# Recognition of a CBS-domain protein by a helical minibinder

The target was a signal transduction protein with CBS domains from Pseudonocardia; the sequence used may represent just one domain.

Target sequence: MDDVQTDAVTGVVLTAADVMSSPVVTVRADTPIAPAAALLASHGFTAAPVLGRDGNVVGMVTEADLVRGRFSSDAAEATTAVLVDDVMTPPPAALCPDDDLADVAAAMVASDVRSVPIMDGAELVGVVTWRDLLRVVARHERTPEQVRRRRGLRA

Starting binder, a 94-residue minibinder: SRRRRRRLIEFFNRFLEQLKRGEEDFEEFVEAFGEFIDEFDEEDENPEFRSLLMELAGHMIILIVMKRRGAPDDEIDEKLDAIEDLIERLLEVA

Folding the sequences together gives this model.
């Protein structure tokens, strides 16, 4: 028996699917930055996935990107609308619904982002933020074992 | 941002002392850390401090998953040691 010590799982596994926000709030690449900023502000988001014309994720945009774009000068391009496409960044590494929270956290650290898209194949199915992770883990996903240990019944 | 960093450092020092004495209230720590993250402004932090802070958050999440799975006490203690090391490194770069 060579595999006795692997996967000694006794409880529920927490995955990206368990914590992600769905349905996803997104912006289109051809959206002007002012409406995009209003959308993020109305939801309290600092970032959102950006969709291209075929519905695929083509980037990520942050509130900071949108603010910076609003200050791009009228001096050179006075009548040109600035679009999300002009200020977005490439998307971070894709994550799956089955990835555990440790992998999600590691990917967010590696990409230096506070939000990551969750992809099921080519389909965008959710977004995970640091706030979602911590809120879910700290306040609503405590295990029965954590509760029993706090009671001190084993002391 | 510097005032926020000082408050975080003081919080981490207190928790580190609890860890070394085996007196930590991990649920209280996660809750307080979550509140700090809500106030966090990524533009104001040096990259090394920010990277370590996010790595610490990742290990805290791993520990909670381990506890929910009923991981052995020695594996829990090993993860707590890693968290302690990260906090010490955070304090060094702050």
């Amino acid at each position: 028996m060579d595999d006795v010590q692997t996967d000694a799982v006794t409880g529920v596994v927490l995955t990206a699917a368990d914590v992600m926000s769905s349905p996803v709030v997104t912006v289109r690449a051809d959206t002007p930055i002012a409406p995009a900023a209003a959308l993020l502000a109305s939801h309290g988001f600092t970032a959102a996935p950006v969709l291209g014309r075929d519905g695929n994720v083509v980037g990520m945009v942050t509130e900071a990107d949108l603010v910076r774009g609003r200050f791009s000068s009228d001096a050179a391009e006075a009548t040109t609308a600035v679009l999300v496409d002009d200020v977005m960044t490439p998307p971070p590494a894709a994550l799956c619904p089955d990835d555990d929270l440790a992998d999600v956290a590691a990917a967010m650290v590696a990409s230096d982002v506070r939000s990551v898209p969750i992809m099921d194949g080519a389909e965008l199915v959710g977004v995970v933020t640091w706030r979602d992770l911590l809120r879910v883990v700290a306040r609503h996903e405590r295990t029965p074992e954590q509760v029993r240990r706090r009671r001190g019944l084993r002391a | 941002s510097r005032r926020r960093r000082r408050r975080l450092i003081e919080f981490f020092n207190r928790f580190l002392e609890q860890l070394k004495r085996g007196e930590e209230d991990f649920e209280e720590f996660v809750e307080a850390f979550g509140e700090f993250i809500d106030e966090f402004d990524e533009e104001d932090e040096n990259p090394e401090f920010r990277s370590l802070l996010m790595e610490l958050a990742g290990h805290m999440i791993i520990l909670i998953v381990m506890k929910r799975r009923g991981a052995p006490d020695d594996e829990i203690d090993e993860k707590l040691d890693a968290i302690e090391d990260l906090i010490e490194r955070l304090l060094e770069v702050a």

The site lay mostly on helices. It combined the target's nonpolar L101, A102, A105, V109, W130, L133, L134, V137 and A138 with charged residues such as R131, R135, E141 and R142, and took in loops bearing V13, D112 and R114. The starting binder, the first running best, met it with helices 2 and 3.

All structures and outcomes here were computer predictions based on a model's rating of the interface, and none was measured. Every substitution was in the binder, and each variant was built from, and compared with, the running best.

## E31V, I61S and R68K

Together, E31V, I61S and R68K were predicted to impair binding. The variant had no reliable pose, so only the old contacts offered clues. In helix 3, binder I61 had rested on target L101 and L133, a nonpolar patch poorly suited to a small, polar serine. Binder R68 had formed a salt bridge with target E141, whereas E31 had no stable partner.

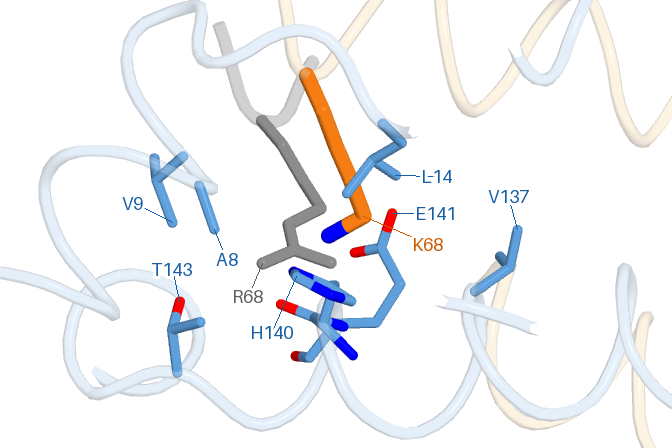
R68K near target V137, H140 and E141, with the old side chain in gray, the new one in orange and target residues in blue. Each close-up shows one of several predicted models, with close polar atoms joined by dashes; the text follows the consensus of the predictions, so the two can differ.

## E42M, R50E and G58D

Predicted affinity was lower with E42M, R50E and G58D, and again the model could not place the binder confidently. Binder E42 had made no lasting contact, and R50 had only grazed target R114. Binder G58, in helix 3, had lain close to target A105 and W130, where aspartate would plausibly force both bulk and charge into a tight, nonpolar space.

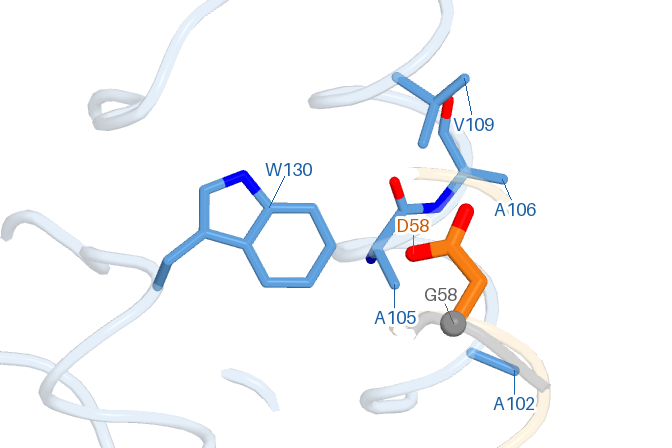
G58D near target A105, V109 and W130, with the variant laid onto the earlier design's pose.

## E27A, F33L and R69Q

The calculation strongly favored E27A, F33L and R69Q, and this variant became the running best. In helix 2, E27 had merely brushed target R142, but alanine nestled against A138, E141 and R142. Binder L33 reached target L134, where phenylalanine had made no steady contact, while Q69 stayed peripheral.

The pose shifted, adding a salt bridge from binder E31 to target R142 and packing of binder I37 and D41 on target W130 and R114, respectively. Smaller side chains may have let helix 2 settle closer, though no single substitution could be credited.

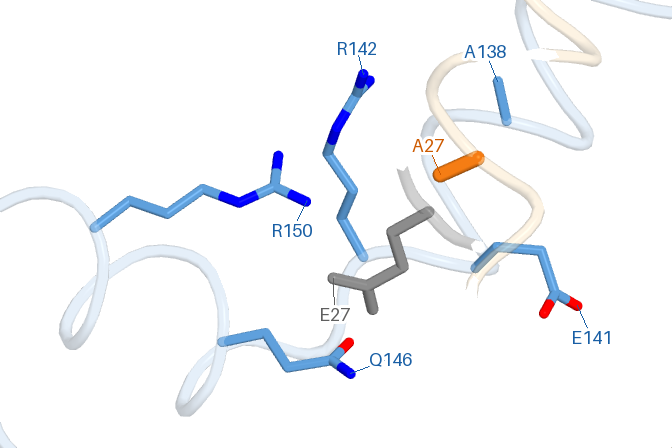
E27A beside target A138, E141 and R142.

## E31D, I61M and R68S

With E31D, I61M and R68S, the modelled interaction became much weaker. Binder I61 had spanned target L101, A105, L133, L134 and V137; flexible methionine touched W130, L133 and L134 instead. The shorter D31 lost the salt bridge to target R142, and S68 lost the one to E141. As the pose moved, binder D38 also parted from target R131. New contacts along helix 3 apparently could not offset these losses.

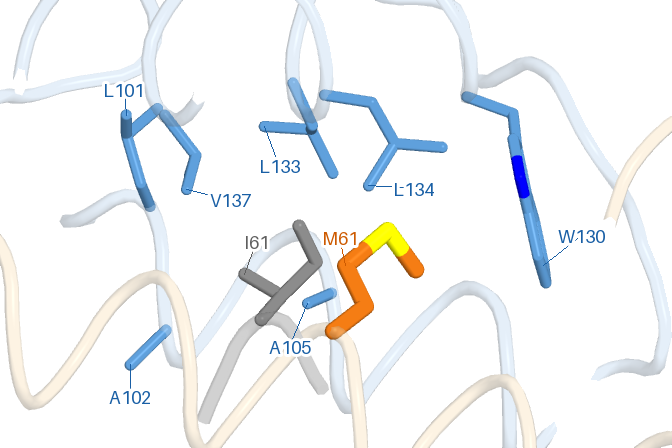
I61M among target L101, A105, W130, L133, L134 and V137.

## E31A, E55Q and A57I

The variant carrying E31A, E55Q and A57I was far inferior by the score. Alanine at binder position 31 could not pair with target R142. In helix 3, A57 had fitted against target W130 and L134, but the larger isoleucine kept only W130, suggesting that it pushed the binder out of register. Binder Q55 gained packing on target V109, while the altered pose cost helix 2 its packing on target R131 and R114.

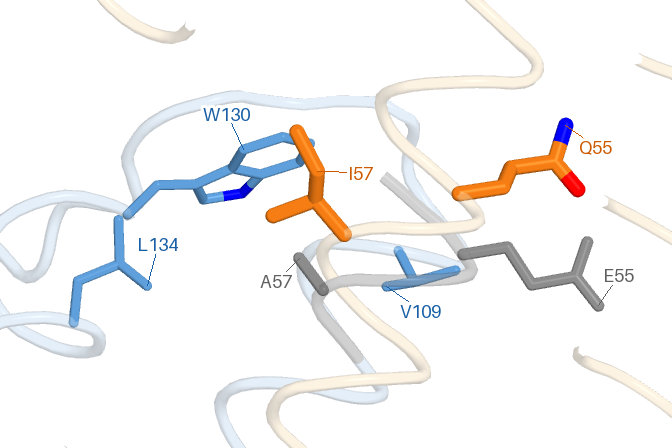
A57I and E55Q with target V109, W130 and L134.

## I37L, R50H and E55Q

I37L, R50H and E55Q lowered the predicted affinity. Binder I37 had leaned on the ring of target W130, whereas leucine, in a shifted pose, only skimmed L134. Neither H50 nor Q55 of the binder held a steady contact. Since leucine and isoleucine are equally large and similarly hydrophobic, side-chain shape was a likely factor.

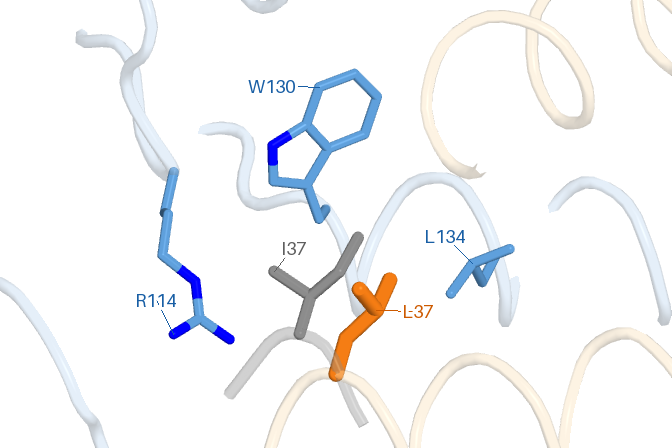
I37L near target R114, W130 and L134.

## V30I, E42D and I64N

V30I, E42D and I64N were predicted to improve binding and were carried into the new running best. Isoleucine at binder position 30 kept valine's contacts with target L134 and A138 and extended to V137. Binder N64 stayed against target V137 and added a hydrogen bond to E141, a good match for a boundary between nonpolar and charged surface. Shortening binder E42 may have eased repulsion from target E63. Meanwhile, binder K67 replaced R68 as the salt-bridge partner of target E141.

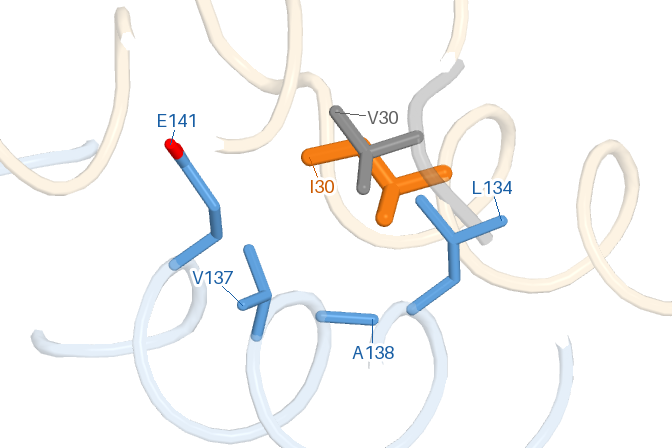
V30I against target L134, V137, A138 and E141.

## F26N, V65I and I76L

The calculation heavily disfavored F26N, V65I and I76L. Binder I65 added target L101 to the A102 contact that valine had made, but the pose changed, separating binder A27 from target R142 and binder D41 from target R114. Binder position 26 remained marginal to the interface and position 76 outside it. Extra bulk on helix 3 or altered packing within the binder might have been responsible; the contacts did not distinguish them.

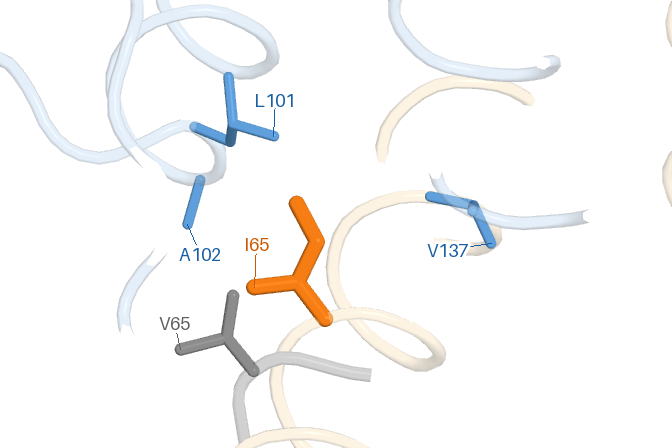
V65I near target L101, A102 and V137.

## D41N, A57Y and D73Y

Predicted affinity fell sharply with D41N, A57Y and D73Y. Neutral N41 gave up salt bridges to the target's R68 and R114. In helix 4, Y73 traded a salt bridge with target R149 for packing on P144, Q146 and V147. Binder Y57 still touched target W130 and L134, but the pose shifted and binder A27 left target A138. As with isoleucine earlier, position 57 may have lacked room for a large side chain.

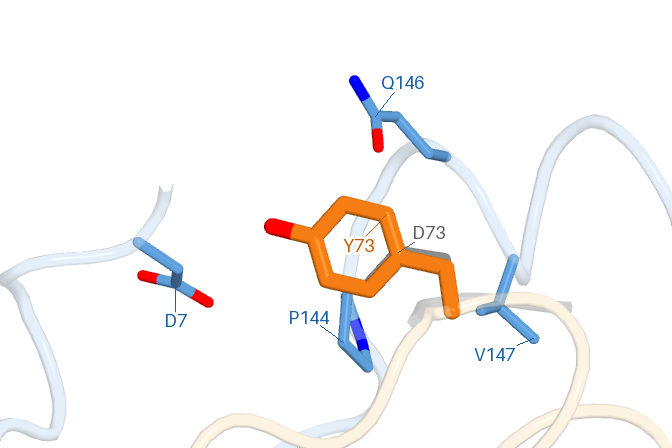
D73Y near target P144, Q146 and V147, with the old binder laid onto the new pose.

## E24P, E45P and G58V

The modelled interaction weakened with E24P, E45P and G58V. Both prolines sat in binder loops and had no steady target partner. Binder G58 had lightly touched target A105, V109 and W130; valine pressed on A105 alone. The binder moved, losing contacts from A27 to target A138 and from D41 to target R114. Valine may have acted as a wedge, although stiffer loops could also have contributed.

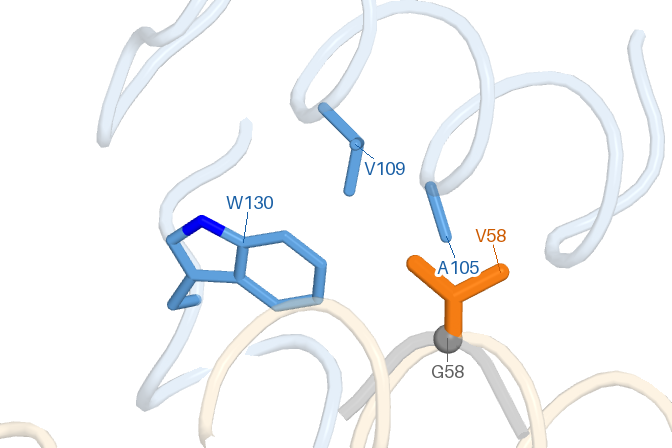
G58V facing target A105, V109 and W130.

## E24D, F40R and D41I

E24D, F40R and D41I left predicted affinity essentially unchanged, so the running best stood. Binder I41 exchanged salt bridges with target R68 and R114 for packing on target A64. Binder R40 made a backbone hydrogen bond with target R114, binder E35 paired with target R131, and D24 remained on the fringe. Either the new contacts compensated or the bridges from D41 had contributed little.

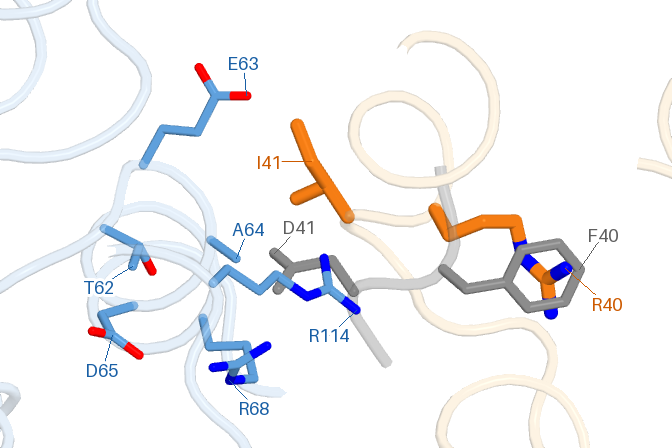
D41I and F40R near target A64, R68 and R114.

## I37E, G58H and L80F

I37E, G58H and L80F were predicted to impair binding severely. Yet binder E37 kept its packing on target W130 and added a hydrogen bond to it and a salt bridge to R114, while F80 in helix 4 reached target R150 and R151. Binder H58 leaned on target V109, and binder I62 lost target A102. Crowding at position 58 and the cost of partly burying a charge at 37 were both plausible penalties.

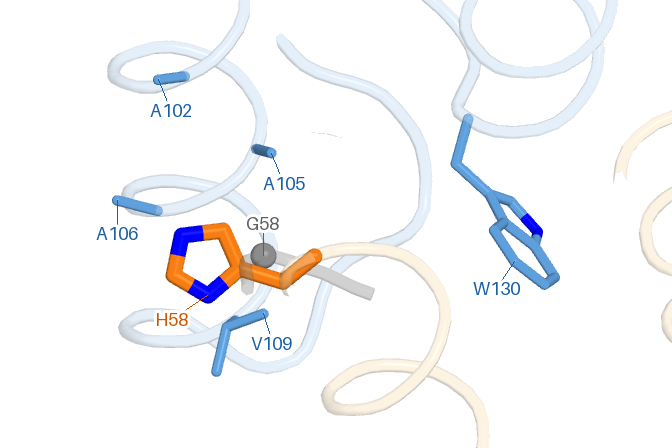
G58H near target A102, A105, V109 and W130.

## D38N, D42G and N64G

By the score, the combination of D38N, D42G and N64G was markedly inferior. Binder N38 still lay against target R131 but lacked the charge for a salt bridge, a role that passed to binder E35. Glycine at 64 surrendered both the packing on target V137 and the hydrogen bond to E141. Binder D42 had made little contact, but introducing two glycines could also have destabilized the helices.

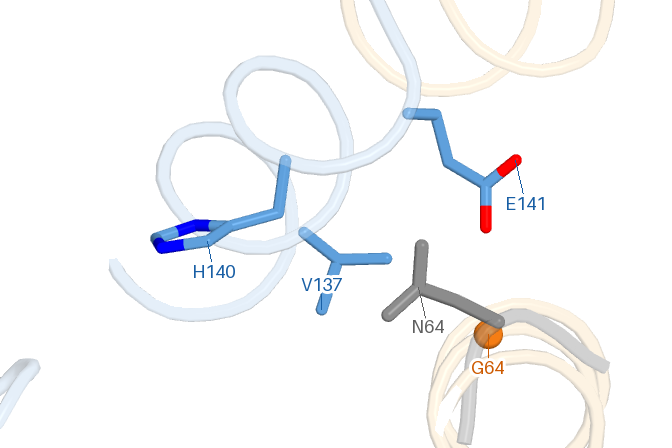
N64G opposite target V137, H140 and E141.

## E28T, D41S and D73N

The calculation showed no real preference for or against E28T, D41S and D73N, and they were not retained. Binder S41 lost the salt bridges to target R68 and R114, N73 lost the one to target R149, and T28, like the glutamate, only brushed target R142. With no replacement contacts, these bridges appeared dispensable, perhaps because water competes well for charges at an interface's edge. This pointed to A57Y as the likelier liability in the earlier D41N variant.

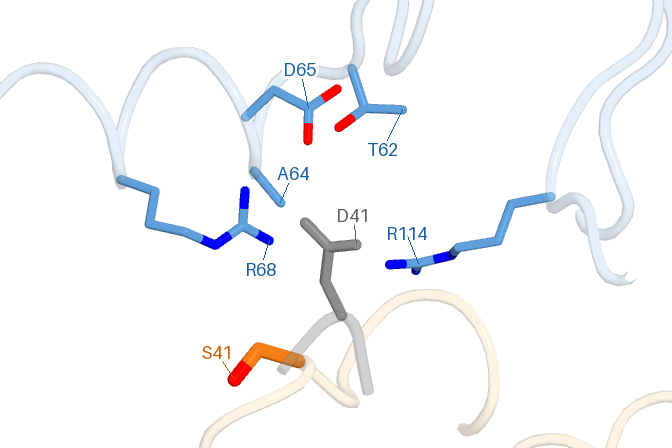
D41S near target A64, R68 and R114.

## E23Q, F26N and I30T

E23Q, F26N and I30T gave a weaker modelled interaction. Binder T30 held on to target L134 and A138 but no longer reached V137, and it probably suited that hydrophobic patch less well by bringing a hydroxyl group. Binder Q23 had no stable partner, and N26 barely met target E141. F26N had now appeared in two disfavored variants, so it could have shared the blame.

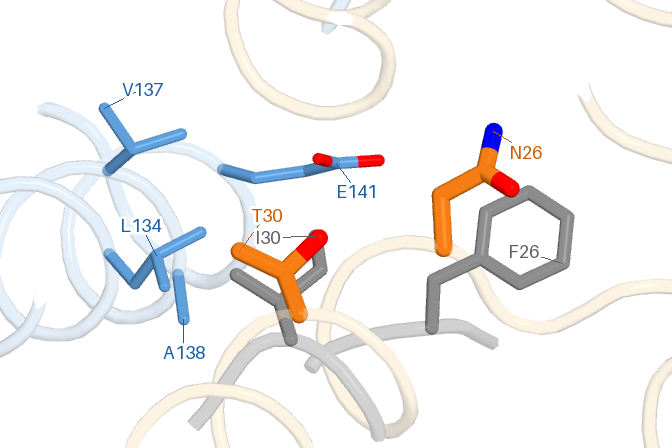
I30T and F26N near target L134, V137, A138 and E141.

## R3Y, M54Q and R68V

Predicted affinity was higher with R3Y, M54Q and R68V, which entered the running best. Binder M54 had packed on target R114 and W130; glutamine stayed on W130 while its amide hydrogen-bonded to both W130 and D112. Binder R68 had rested only on target H140, but compact, nonpolar valine also engaged G11, V12 and V13. Nearby, binder N64 gained a hydrogen bond to target H140 and Q69 met target V13, although A27 lost target A138. Y3, in helix 1, made no steady contact, so the gain probably came from helix 3.

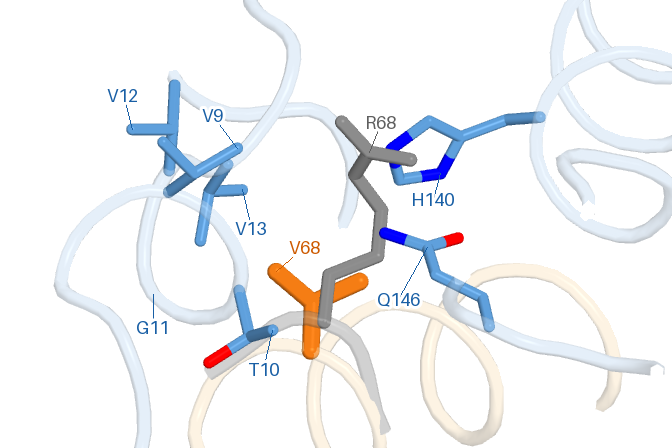
R68V beside target G11, V12, V13 and H140.

## L33F, F40M and A57G

L33F, F40M and A57G were disfavored by the calculation. Without alanine's methyl group, binder G57 only grazed target W130 and L134. Binder F33 still contacted target L134, and M40 gained packing and a backbone hydrogen bond with target R114. The pose shifted, however, drawing binder A27 away from target E141 and R142. Position 57 thus seemed sensitive to too little bulk as well as too much.

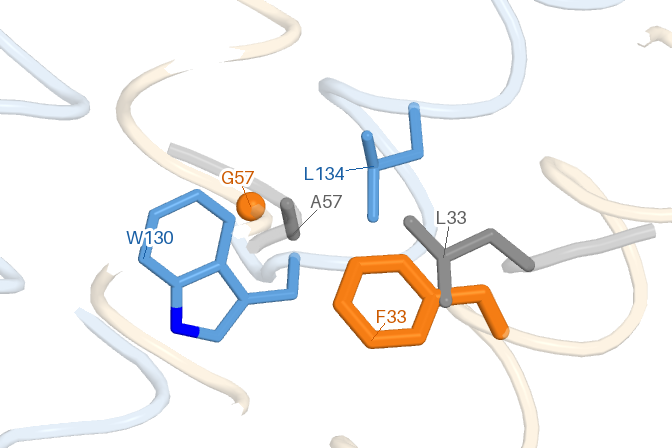
A57G and L33F facing target W130 and L134.

## What the target wants from a binder

The best design overall came from the R3Y, M54Q and R68V variant and also carried E27A, V30I, F33L, E42D, I64N and R69Q. Its interface was modelled with confidence, and its predicted binding was far stronger than at the start.

Final sequence: SRYRRRRLIEFFNRFLEQLKRGEEDFAEFIEALGEFIDEFDDEDENPEFRSLLQELAGHMIILNVMKVQGAPDDEIDEKLDAIEDLIERLLEVA

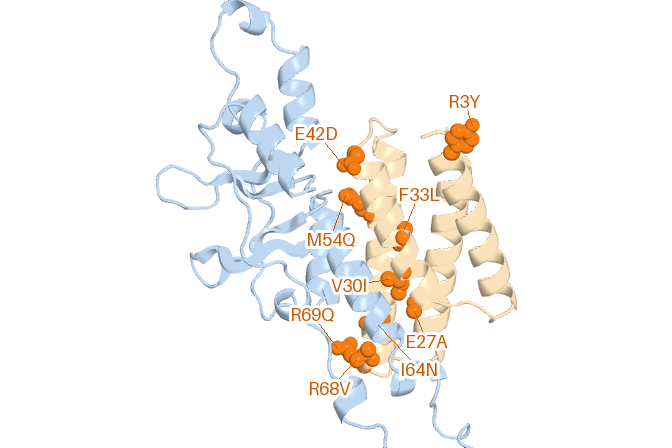
The final complex, with the target in pale blue, the binder in pale orange and side chains that differ from the start as orange spheres.

Substitutions were always tested in groups, so preferences at single positions remained inferences. The predictions favored a closely fitted aliphatic core, with binder I30, L33, I37 and I61 covering the target surface from L101 and A105 across W130 to A138. They favored small residues where the helices approached closely: alanine at binder positions 27 and 57, and glycine at 58. Valines at 65 and 68 extended the packing to target V13.

Around this core, the predictions favored amides that could both pack and hydrogen-bond, with binder Q54 at target D112 and W130 and binder N64 at target V137, H140 and E141. Acidic binder E31 and D38, facing target R142 and R131, appeared worth keeping, whereas the charges at 41 and 73 seemed optional. The changes to avoid, by these predictions, were any side chain at 58, a larger or smaller residue at 57, and polar or differently shaped replacements for the isoleucines at 30, 37 and 61.